# Designing an antibody Fv against YjbR

The target is the YjbR protein: MRFPMDHPLTRRVREICLPFPEATEVLAHGRSTFRAGKRQFAIVGAAHDDVGAVEFIPDELERPALLERDDVFVPPYEGAYGWLALRVEPDAGDWVLLAELIDTSYRQVALQRQLRALDGG

The starting Fv, numbered sequentially along each chain: VH: EVQLVESGGGLVQPGGSLRLSCAASGFEYDSLGMHWVRQAPGKGLEWVAYIFGLINIKYYADSVKGRFTISADTSKNTAYLQMNSLRAEDTAVYYCARGDDDDAEAAKSFTYWGQGTLVTVSS VL: DIQMTQSPSSLSASVGDRVTITCRASQSIDDYLAWYQQKPGKAPKLLIYSASTLQSGVPSRFSGSRSGTDFTLTISSLQPEDFATYYCQQGENFSSITFGQGTKVEIK

Co-folded model of the target and the binder:
């Protein structure tokens, strides 16, 4: 089963993603995706053993350290475009880490005006 | 059951400071985001500020930028509004409010409101 | 900022009347519009979100609709408990939230 829009992980990721300027949620191929305008910055996807995962675009300087983690992997398809995925237990996730990874991902796809709104507040 | 409770209102002189609190309880997750909305006596609703307490995301209305600071303590599920350089036009009932996380549209409306706390700025 | 122009500012009506309140957005806000009811001394209460979705527990006499940037709240048959002030709110972005000026519905 794909991750439904009311799954506990999807609800948590929505709470993290929607506060970013002009962020929208679009269902694509049975997964919730979050866009900063035209480009995606987070995807809620399935992982091994029905444990959810969240895909994000890492800071390139942080990529090697992130890949050393047991809970980070290269997702199918999006991995070819530089995305990583974090395995997240819905009731035991490291939400601060996830929010920081999503913030970094957003900043790499956002327009300058969106970055000013995020930082000027 | 979901509850939002404001506190910290009172009488203050122009140029003074006051700190408001919004304690949240009954949510399925820790309170992650909170808005402040105010209403001057006999007037309409005015959005004031927003915080997402998990990371440093904060937004302010132009009317309060530079004077008000929003913050959160996620361990206490509490948001704060520090109000400095208060003016007579800041006199209002201050509400905290937030959306529901069931879908994107519910998240962008104010499903939950506190009872409000009155701030009076006068000589 | 997106301006929300709400009309009328007040109206007088009798129990049983059909009441219509409008809000116009200064630019497209898609369906990100909510309607609130507020009684004196009370916090606002959400009636409708996403332009036309009725909030749980709200009576079916309340309805919302959209035509472009024009949004309408309708009360099909006004009840005594409906005398209140009504506000629209746009919130497409959390960084910029605006309310209409309000519409006071008074007993005739």
């Amino acid at each position: 089963m794909r991750f439904p829009m009311d799954h506990p992980l999807t609800r948590r990721v929505r709470e993290i993603c929607l506060p970013f300027p002009e962020a929208t949620e679009v269902l694509a191929h049975g997964r919730s995706t979050f866009r900063a305008g035209k480009r995606q910055f987070a995807i809620v996807g399935a992982a091994h053993d029905d444990v959810g995962a969240v895909e994000f675009i890492p800071d390139e300087l942080e990529r090697p350290a992130l890949l050393e983690r047991d809970d980070v992997f290269v997702p199918p398809y999006e991995g070819a475009y530089g995305w990583l995925a974090l395995r997240v237990e819905p009731d035991a996730g490291d939400w601060v880490l996830l929010a920081e990874l999503i913030d970094t991902s957003y900043r790499q796809v956002a327009l300058q005006r969106q970055l000013r709104a995020l930082d000027g507040g | 059951e979901v509850q939002l409770v404001e506190s910290g209102g009172g009488l203050v002189q122009p140029g003074g400071s006051l700190r408001l609190s919004c304690a949240a309880s009954g949510f399925e997750y820790d309170s992650l985001g909170m808005h402040w909305v105010r209403q001057a006596p006999g007037k309409g609703l005015e959005w004031v500020a927003y915080i997402f307490g998990l990371i440093n995301i904060k937004y302010y209305a132009d009317s309060v930028k530079g004077r008000f600071t929003i913050s959160a303590d996620t361990s206490k599920n509490t948001a704060y509004l520090q109000m400095n350089s208060l003016r007579a036009e800041d006199t209002a009932v201050y509400y905290c409010a937030r959306g529901d996380d069931d879908d994107a549209e519910a998240a962008k409306s104010f499903t939950y409101w506190g009872q409000g706390t009155l701030v009076t700025v006068s000589s | 900022d997106i301006q929300m122009t709400q009309s009328p500012s007040s109206l007088s009506a009798s129990v049983g009347d059909r009441v219509t309140i409008t809000c116009r957005a200064s630019q497209s806000i898609d369906d990100y519009l909510a309607w609130y009811q507020q009684k004196p001394g009370k916090a606002p209460k959400l009636l409708i979100y996403s332009a036309s979705t009725l909030q749980s527990g709200v009576p079916s006499r309340f309805s919302g609709s959209r035509s472009g940037t024009d949004f309408t709240l309708t009360i099909s048959s006004l009840q005594p408990e409906d005398f209140a002030t009504y506000y629209c709110q746009q919130g497409e972005n959390f960084s910029s939230i605006t309310f209409g000026q309000g519409t006071k519905v008074e007993i005739k």

All structures and binding outcomes here are computed, and none has been measured.

1. What happens with VH D101E/D103Q in CDR-H3? The pair is predicted to weaken binding, so the starting design remains the current lead. VH D101 forms a salt bridge with target R11 and a backbone hydrogen bond to target R14, while VH D103 only grazes R14. Glutamate keeps the charge but reaches farther, which may spoil the bridge. The variant cannot be placed reliably, however, and either substitution could be responsible.

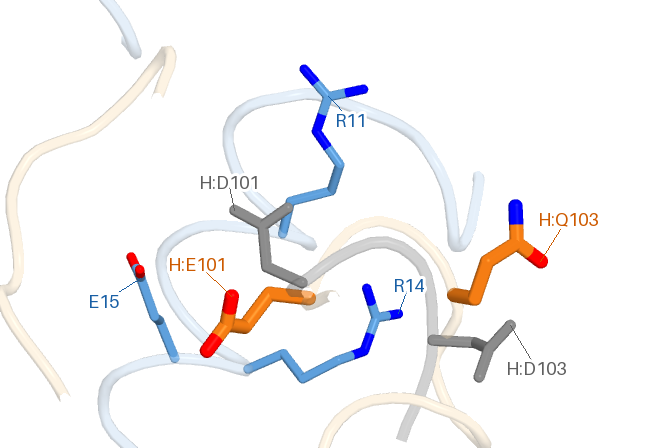
VH D101E/D103Q near target R11, R14 and E15, with old side chains in gray, new ones in orange and target residues in blue. Each close-up shows one of several predicted models, with close polar atoms joined by dashes; the text follows the consensus of the predictions, so the two can differ.

2. How does VH D103S fare alone? It is predicted to strengthen binding greatly and becomes the current lead. Serine, like aspartate, only brushes target R14, and VH L32 loses its contacts with target R12 and E15, so the contacts do not explain the gain. Perhaps a small, neutral residue eases repulsion within this run of aspartates.

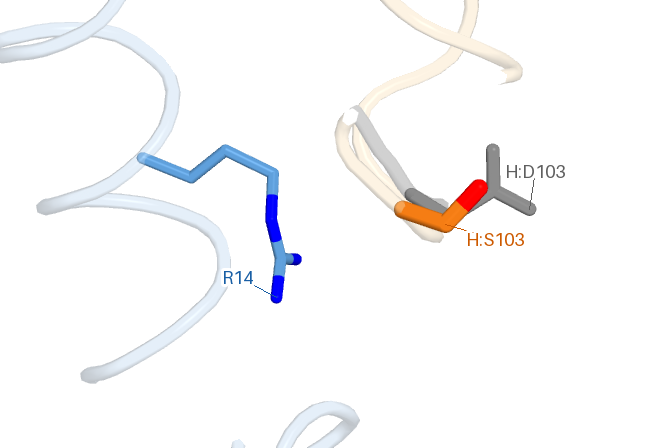
VH D103S beside target R14.

3. What does VH F52V do in CDR-H2? It is expected to hurt badly and is dropped. The phenylalanine ring lies across target E15, I16 and P19, whereas valine reaches only P19. The pose shifts, costing VH Y59 its contact with target P21 and VH D101 its salt bridge to target R11. The broad ring seems to seat the Fv so that these other contacts can form.

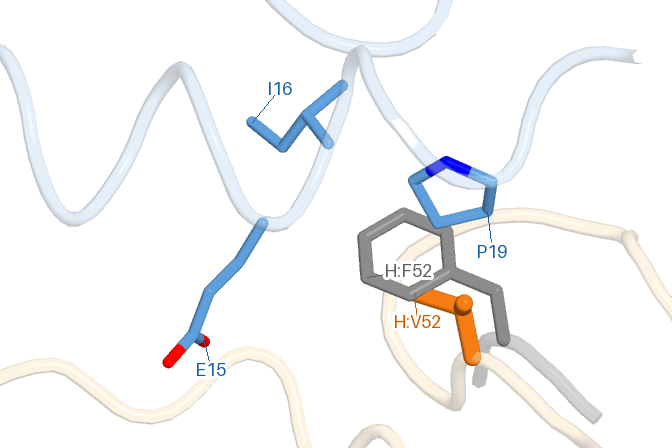
VH F52V with target E15, I16 and P19.

4. How about VH K108F with VL F94R, one in each CDR3? A large loss of binding is predicted, and neither is kept. VH K108 hydrogen-bonds to the backbone of target A23, which a phenylalanine side chain cannot do. VL F94 rests on target L18 and P19, a nonpolar surface with little to offer a charge. Both are plausible causes, but no dependable pose emerges.

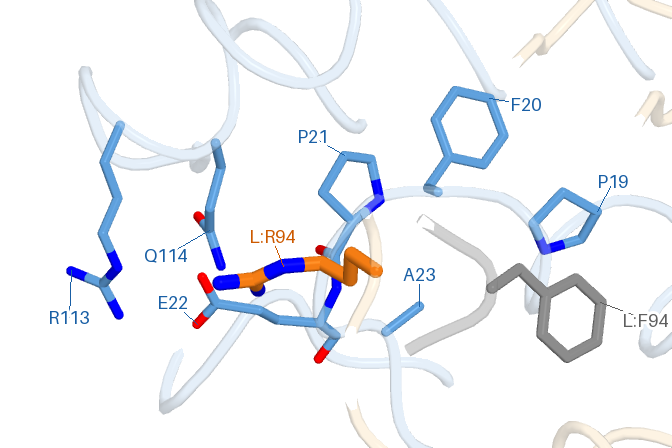
VL F94R laid onto the earlier design's pose, with target P19 through A23, R113 and Q114.

5. What comes of VH A107F in CDR-H3? Predicted binding is about unchanged, and the current lead stays. Alanine scarcely reaches target L18, while phenylalanine covers E15, L18 and P19. Meanwhile VH L54 loses target I16 and VL F94 loses target L18, so the new packing may simply replace packing elsewhere.

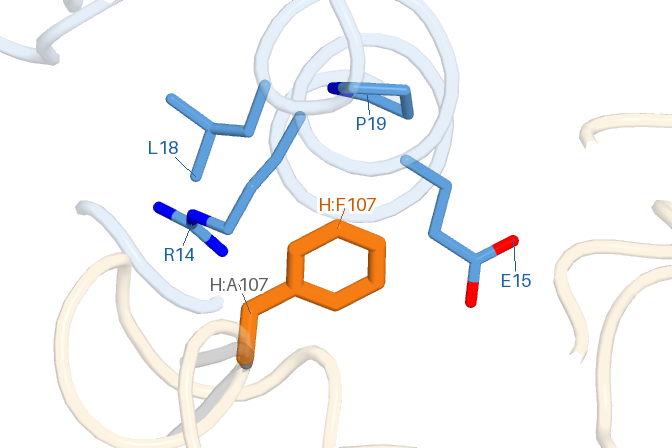
VH A107F with target R14, E15, L18 and P19.

6. What is the effect of VH F52Y/I57V/S103P? The set is expected to hurt severely and is discarded. Tyrosine adds a hydroxyl to the ring that meets target E15, I16 and P19. Valine shortens the CDR-H2 side chain touching target F20 and L118, and proline constrains CDR-H3 near target R14. The pose is too uncertain to show which matters.

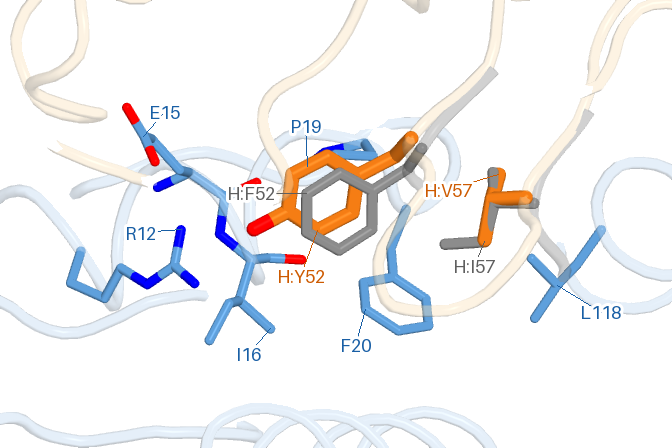
VH F52Y/I57V laid onto the earlier design's pose, with target R12, E15, I16, P19, F20 and L118.

7. Where does VH E28S/Y50W/L54F take the design? Binding is predicted to weaken sharply, leaving the current lead in place. Serine gives up the charge with which VH E28, in CDR-H1, pairs with target R11. In CDR-H2, VH Y50 sits against target P19, and VH L54 nestles among target I16, W95, V96 and A99. Bulkier side chains may crowd these spots, though no reliable pose supports that guess.

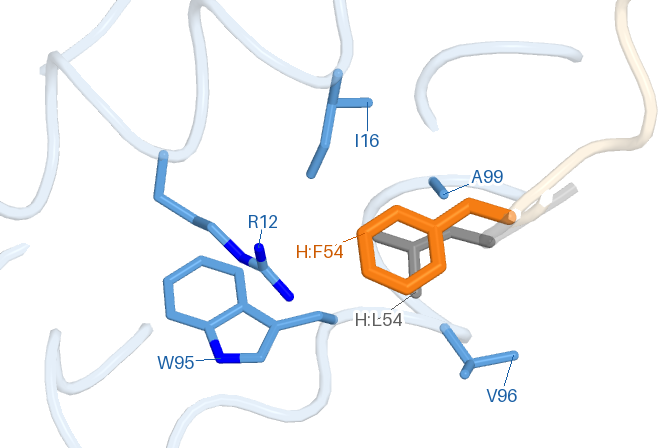
VH L54F with target R12, I16, W95, V96 and A99.

8. What follows from VH S31T/Y59H, in CDR-H1 and CDR-H2? The pair is expected to hurt and is not kept. Threonine preserves the hydrogen bond to target E15, and histidine preserves the one to the backbone of target P19. The smaller ring no longer meets target P21, however. That lost packing may explain the decline, despite a new contact between VH Y29 and target E15, but neither substitution is tested alone.

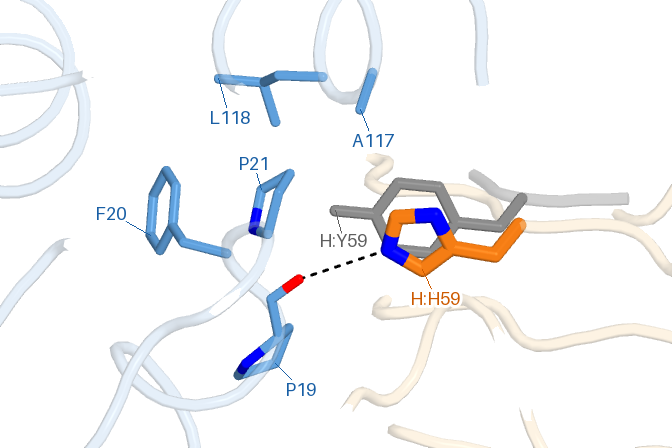
VH Y59H with target P19, F20, P21, A117 and L118.

9. How does VH Y29F/Y50R/S103N, spanning the three VH CDRs, compare? It is predicted to weaken binding greatly and is set aside. VH Y29 touches target R12 and hydrogen-bonds to the backbone of target P8, presumably through the hydroxyl that phenylalanine lacks. Arginine puts a charge where VH Y50 meets target P19, and asparagine enlarges the side chain near target R14. Without a trustworthy pose, their effects cannot be separated.

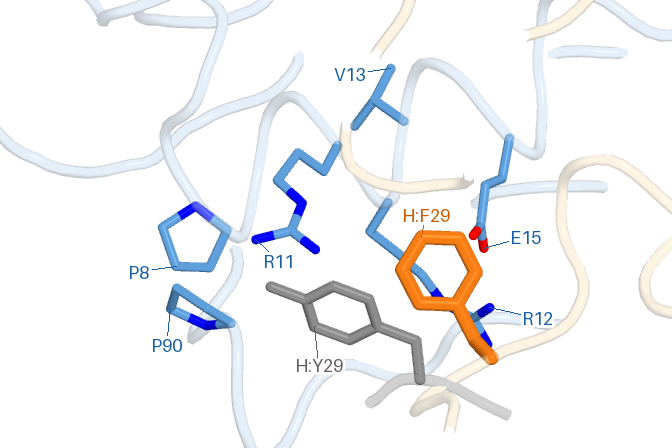
VH Y29F laid onto the earlier design's pose, with target P8, R11, R12, V13, E15 and P90.

10. What does VH D101H/S103Q do to CDR-H3? It is expected to hurt, so the current lead holds. Histidine keeps the backbone hydrogen bond to target R14 and avoids a like charge beside target E15, but loses the salt bridge to target R11. Glutamine still only skims R14. Nearby residues gain some packing, while VH I55 loses target F20 and VH D102 loses its backbone bond to R14. The R11 bridge may be worth the repulsion from E15, although the paired substitution leaves this uncertain.

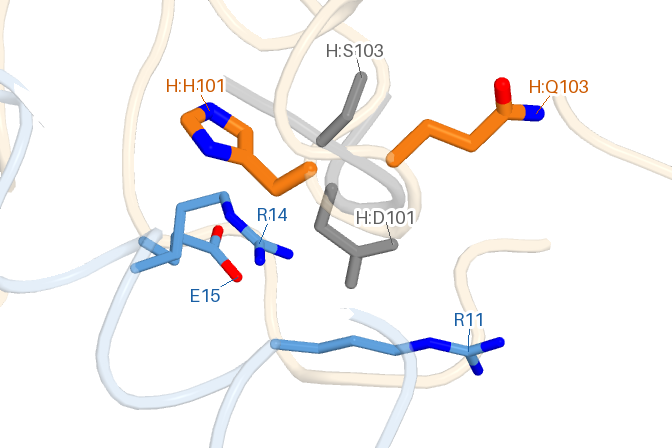
VH D101H/S103Q with target R11, R14 and E15.

11. What about VH L54D in CDR-H2? Predicted binding falls steeply, no convincing pose remains, and the leucine is retained. It occupies the hydrophobic patch formed by target I16, W95, V96 and A99. Aspartate would probably have to shed water there with no charged partner to compensate.

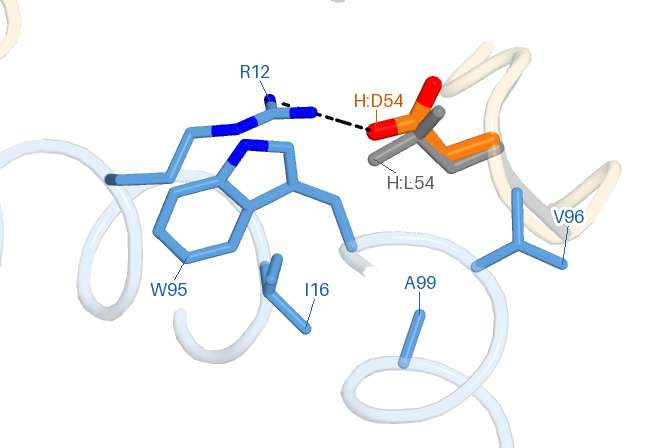
VH L54D with target R12, I16, W95, V96 and A99.

12. What happens when VH Y59L accompanies VL F94R? The combination is expected to hurt greatly and is dropped. Leucine cannot make the hydrogen bond from VH Y59 to the backbone of target P19, and it removes the ring against target P21. Arginine again replaces the ring on target L18 and P19. Both variants containing VL F94R lack a reliable pose, which casts suspicion on it without isolating it.

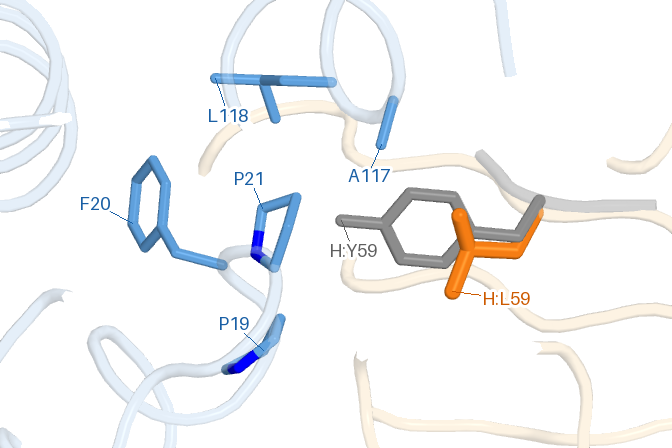
VH Y59L laid onto the earlier design's pose, with target P19, F20, P21, A117 and L118.

13. How does VH D102E/A107F fare in CDR-H3? It is predicted to strengthen binding, and both substitutions join VH D103S in the current lead. VH F107 makes the same packing trade as in trial 5. VH E102 keeps the backbone hydrogen bond to target R14 but gives up its salt bridge to target R11, which VH D100 takes over. Since VH A107F alone is neutral, VH D102E appears to tip the balance, at least alongside it, perhaps by rearranging the loop's charges.

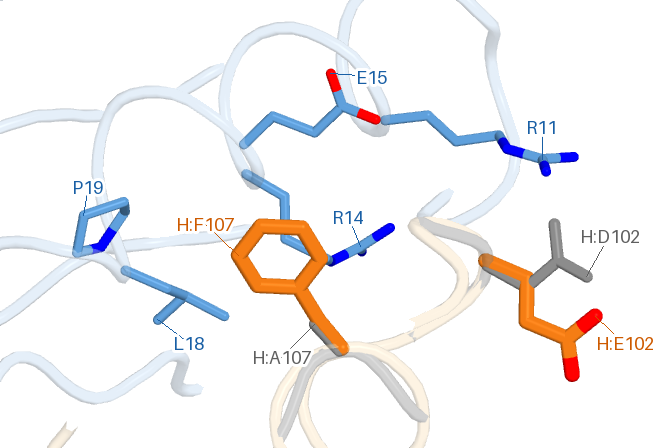
VH D102E/A107F with target R11, R14, E15, L18 and P19.

14. What does VH G33S/M34I in CDR-H1 do together with VL E92Y in CDR-L3? The set is expected to help and is carried forward. Neither VH position steadily touches the target, before or after. VL E92 makes no lasting contact either, but tyrosine lies against target E22, and removing a negative charge near that glutamate may be favorable. VL Y32 gains target T24 and VH L54 regains target I16, while the VH D100 salt bridge and the VL N93 hydrogen bond to the E22 backbone disappear. The VH substitutions could act by shaping their loop, so the credit cannot be assigned.

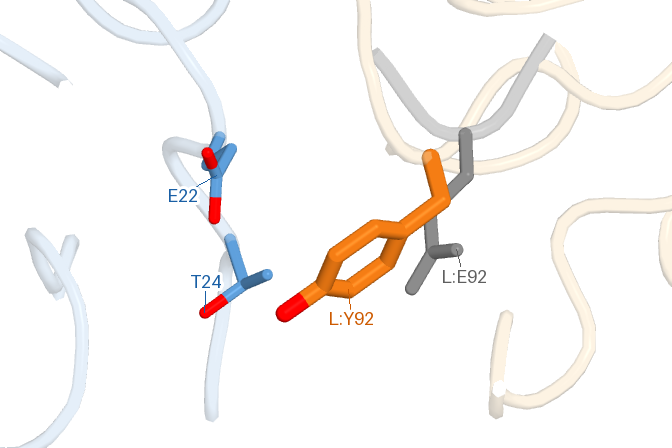
VL E92Y with target E22 and T24.

The best design overall carries VH G33S/M34I/D102E/D103S/A107F and VL E92Y. It has a confidently modelled interface and is predicted to bind far more strongly than the start.

Its sequence is: VH: EVQLVESGGGLVQPGGSLRLSCAASGFEYDSLSIHWVRQAPGKGLEWVAYIFGLINIKYYADSVKGRFTISADTSKNTAYLQMNSLRAEDTAVYYCARGDDESAEAFKSFTYWGQGTLVTVSS VL: DIQMTQSPSSLSASVGDRVTITCRASQSIDDYLAWYQQKPGKAPKLLIYSASTLQSGVPSRFSGSRSGTDFTLTISSLQPEDFATYYCQQGYNFSSITFGQGTKVEIK

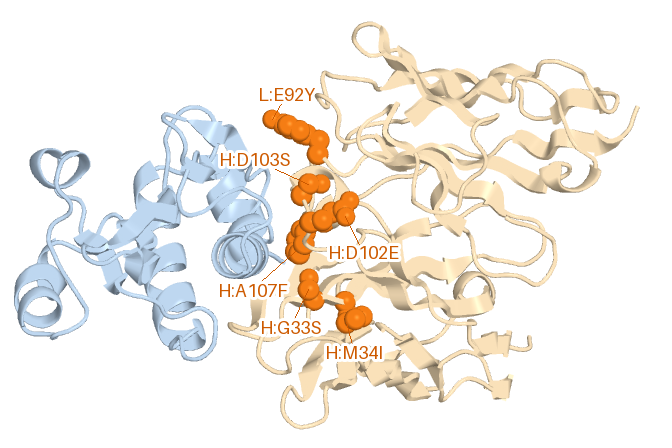
The whole final complex, with the target in pale blue, the binder in pale orange and side chains that differ from the start as orange spheres.

Against YjbR, the predictions favor aromatic rings around the target's L18 to P21 stretch, supplied by VH Y50, F52 and Y59 and VL F94, with room for VH F107. They favor aliphatic side chains beside these rings: VH L54 in the target's I16, W95, V96 and A99 patch, VH I55 on A99, and VH I57 on F20 and L118.

The favored polar contacts pair VH D101 with target R11 and VH R98 with target E15, while VH Y59 and K108 hydrogen-bond to the target backbone at P19 and A23. At the edge, a small neutral serine suits VH position 103, and glutamate at VH 102 and tyrosine at VL 92 are favored in the combinations tried.

The clearest things to avoid are shrinking VH F52 and putting an acidic residue at VH 54. With less certainty, the predictions also disfavor replacing VH D101, VH Y59 or VL F94.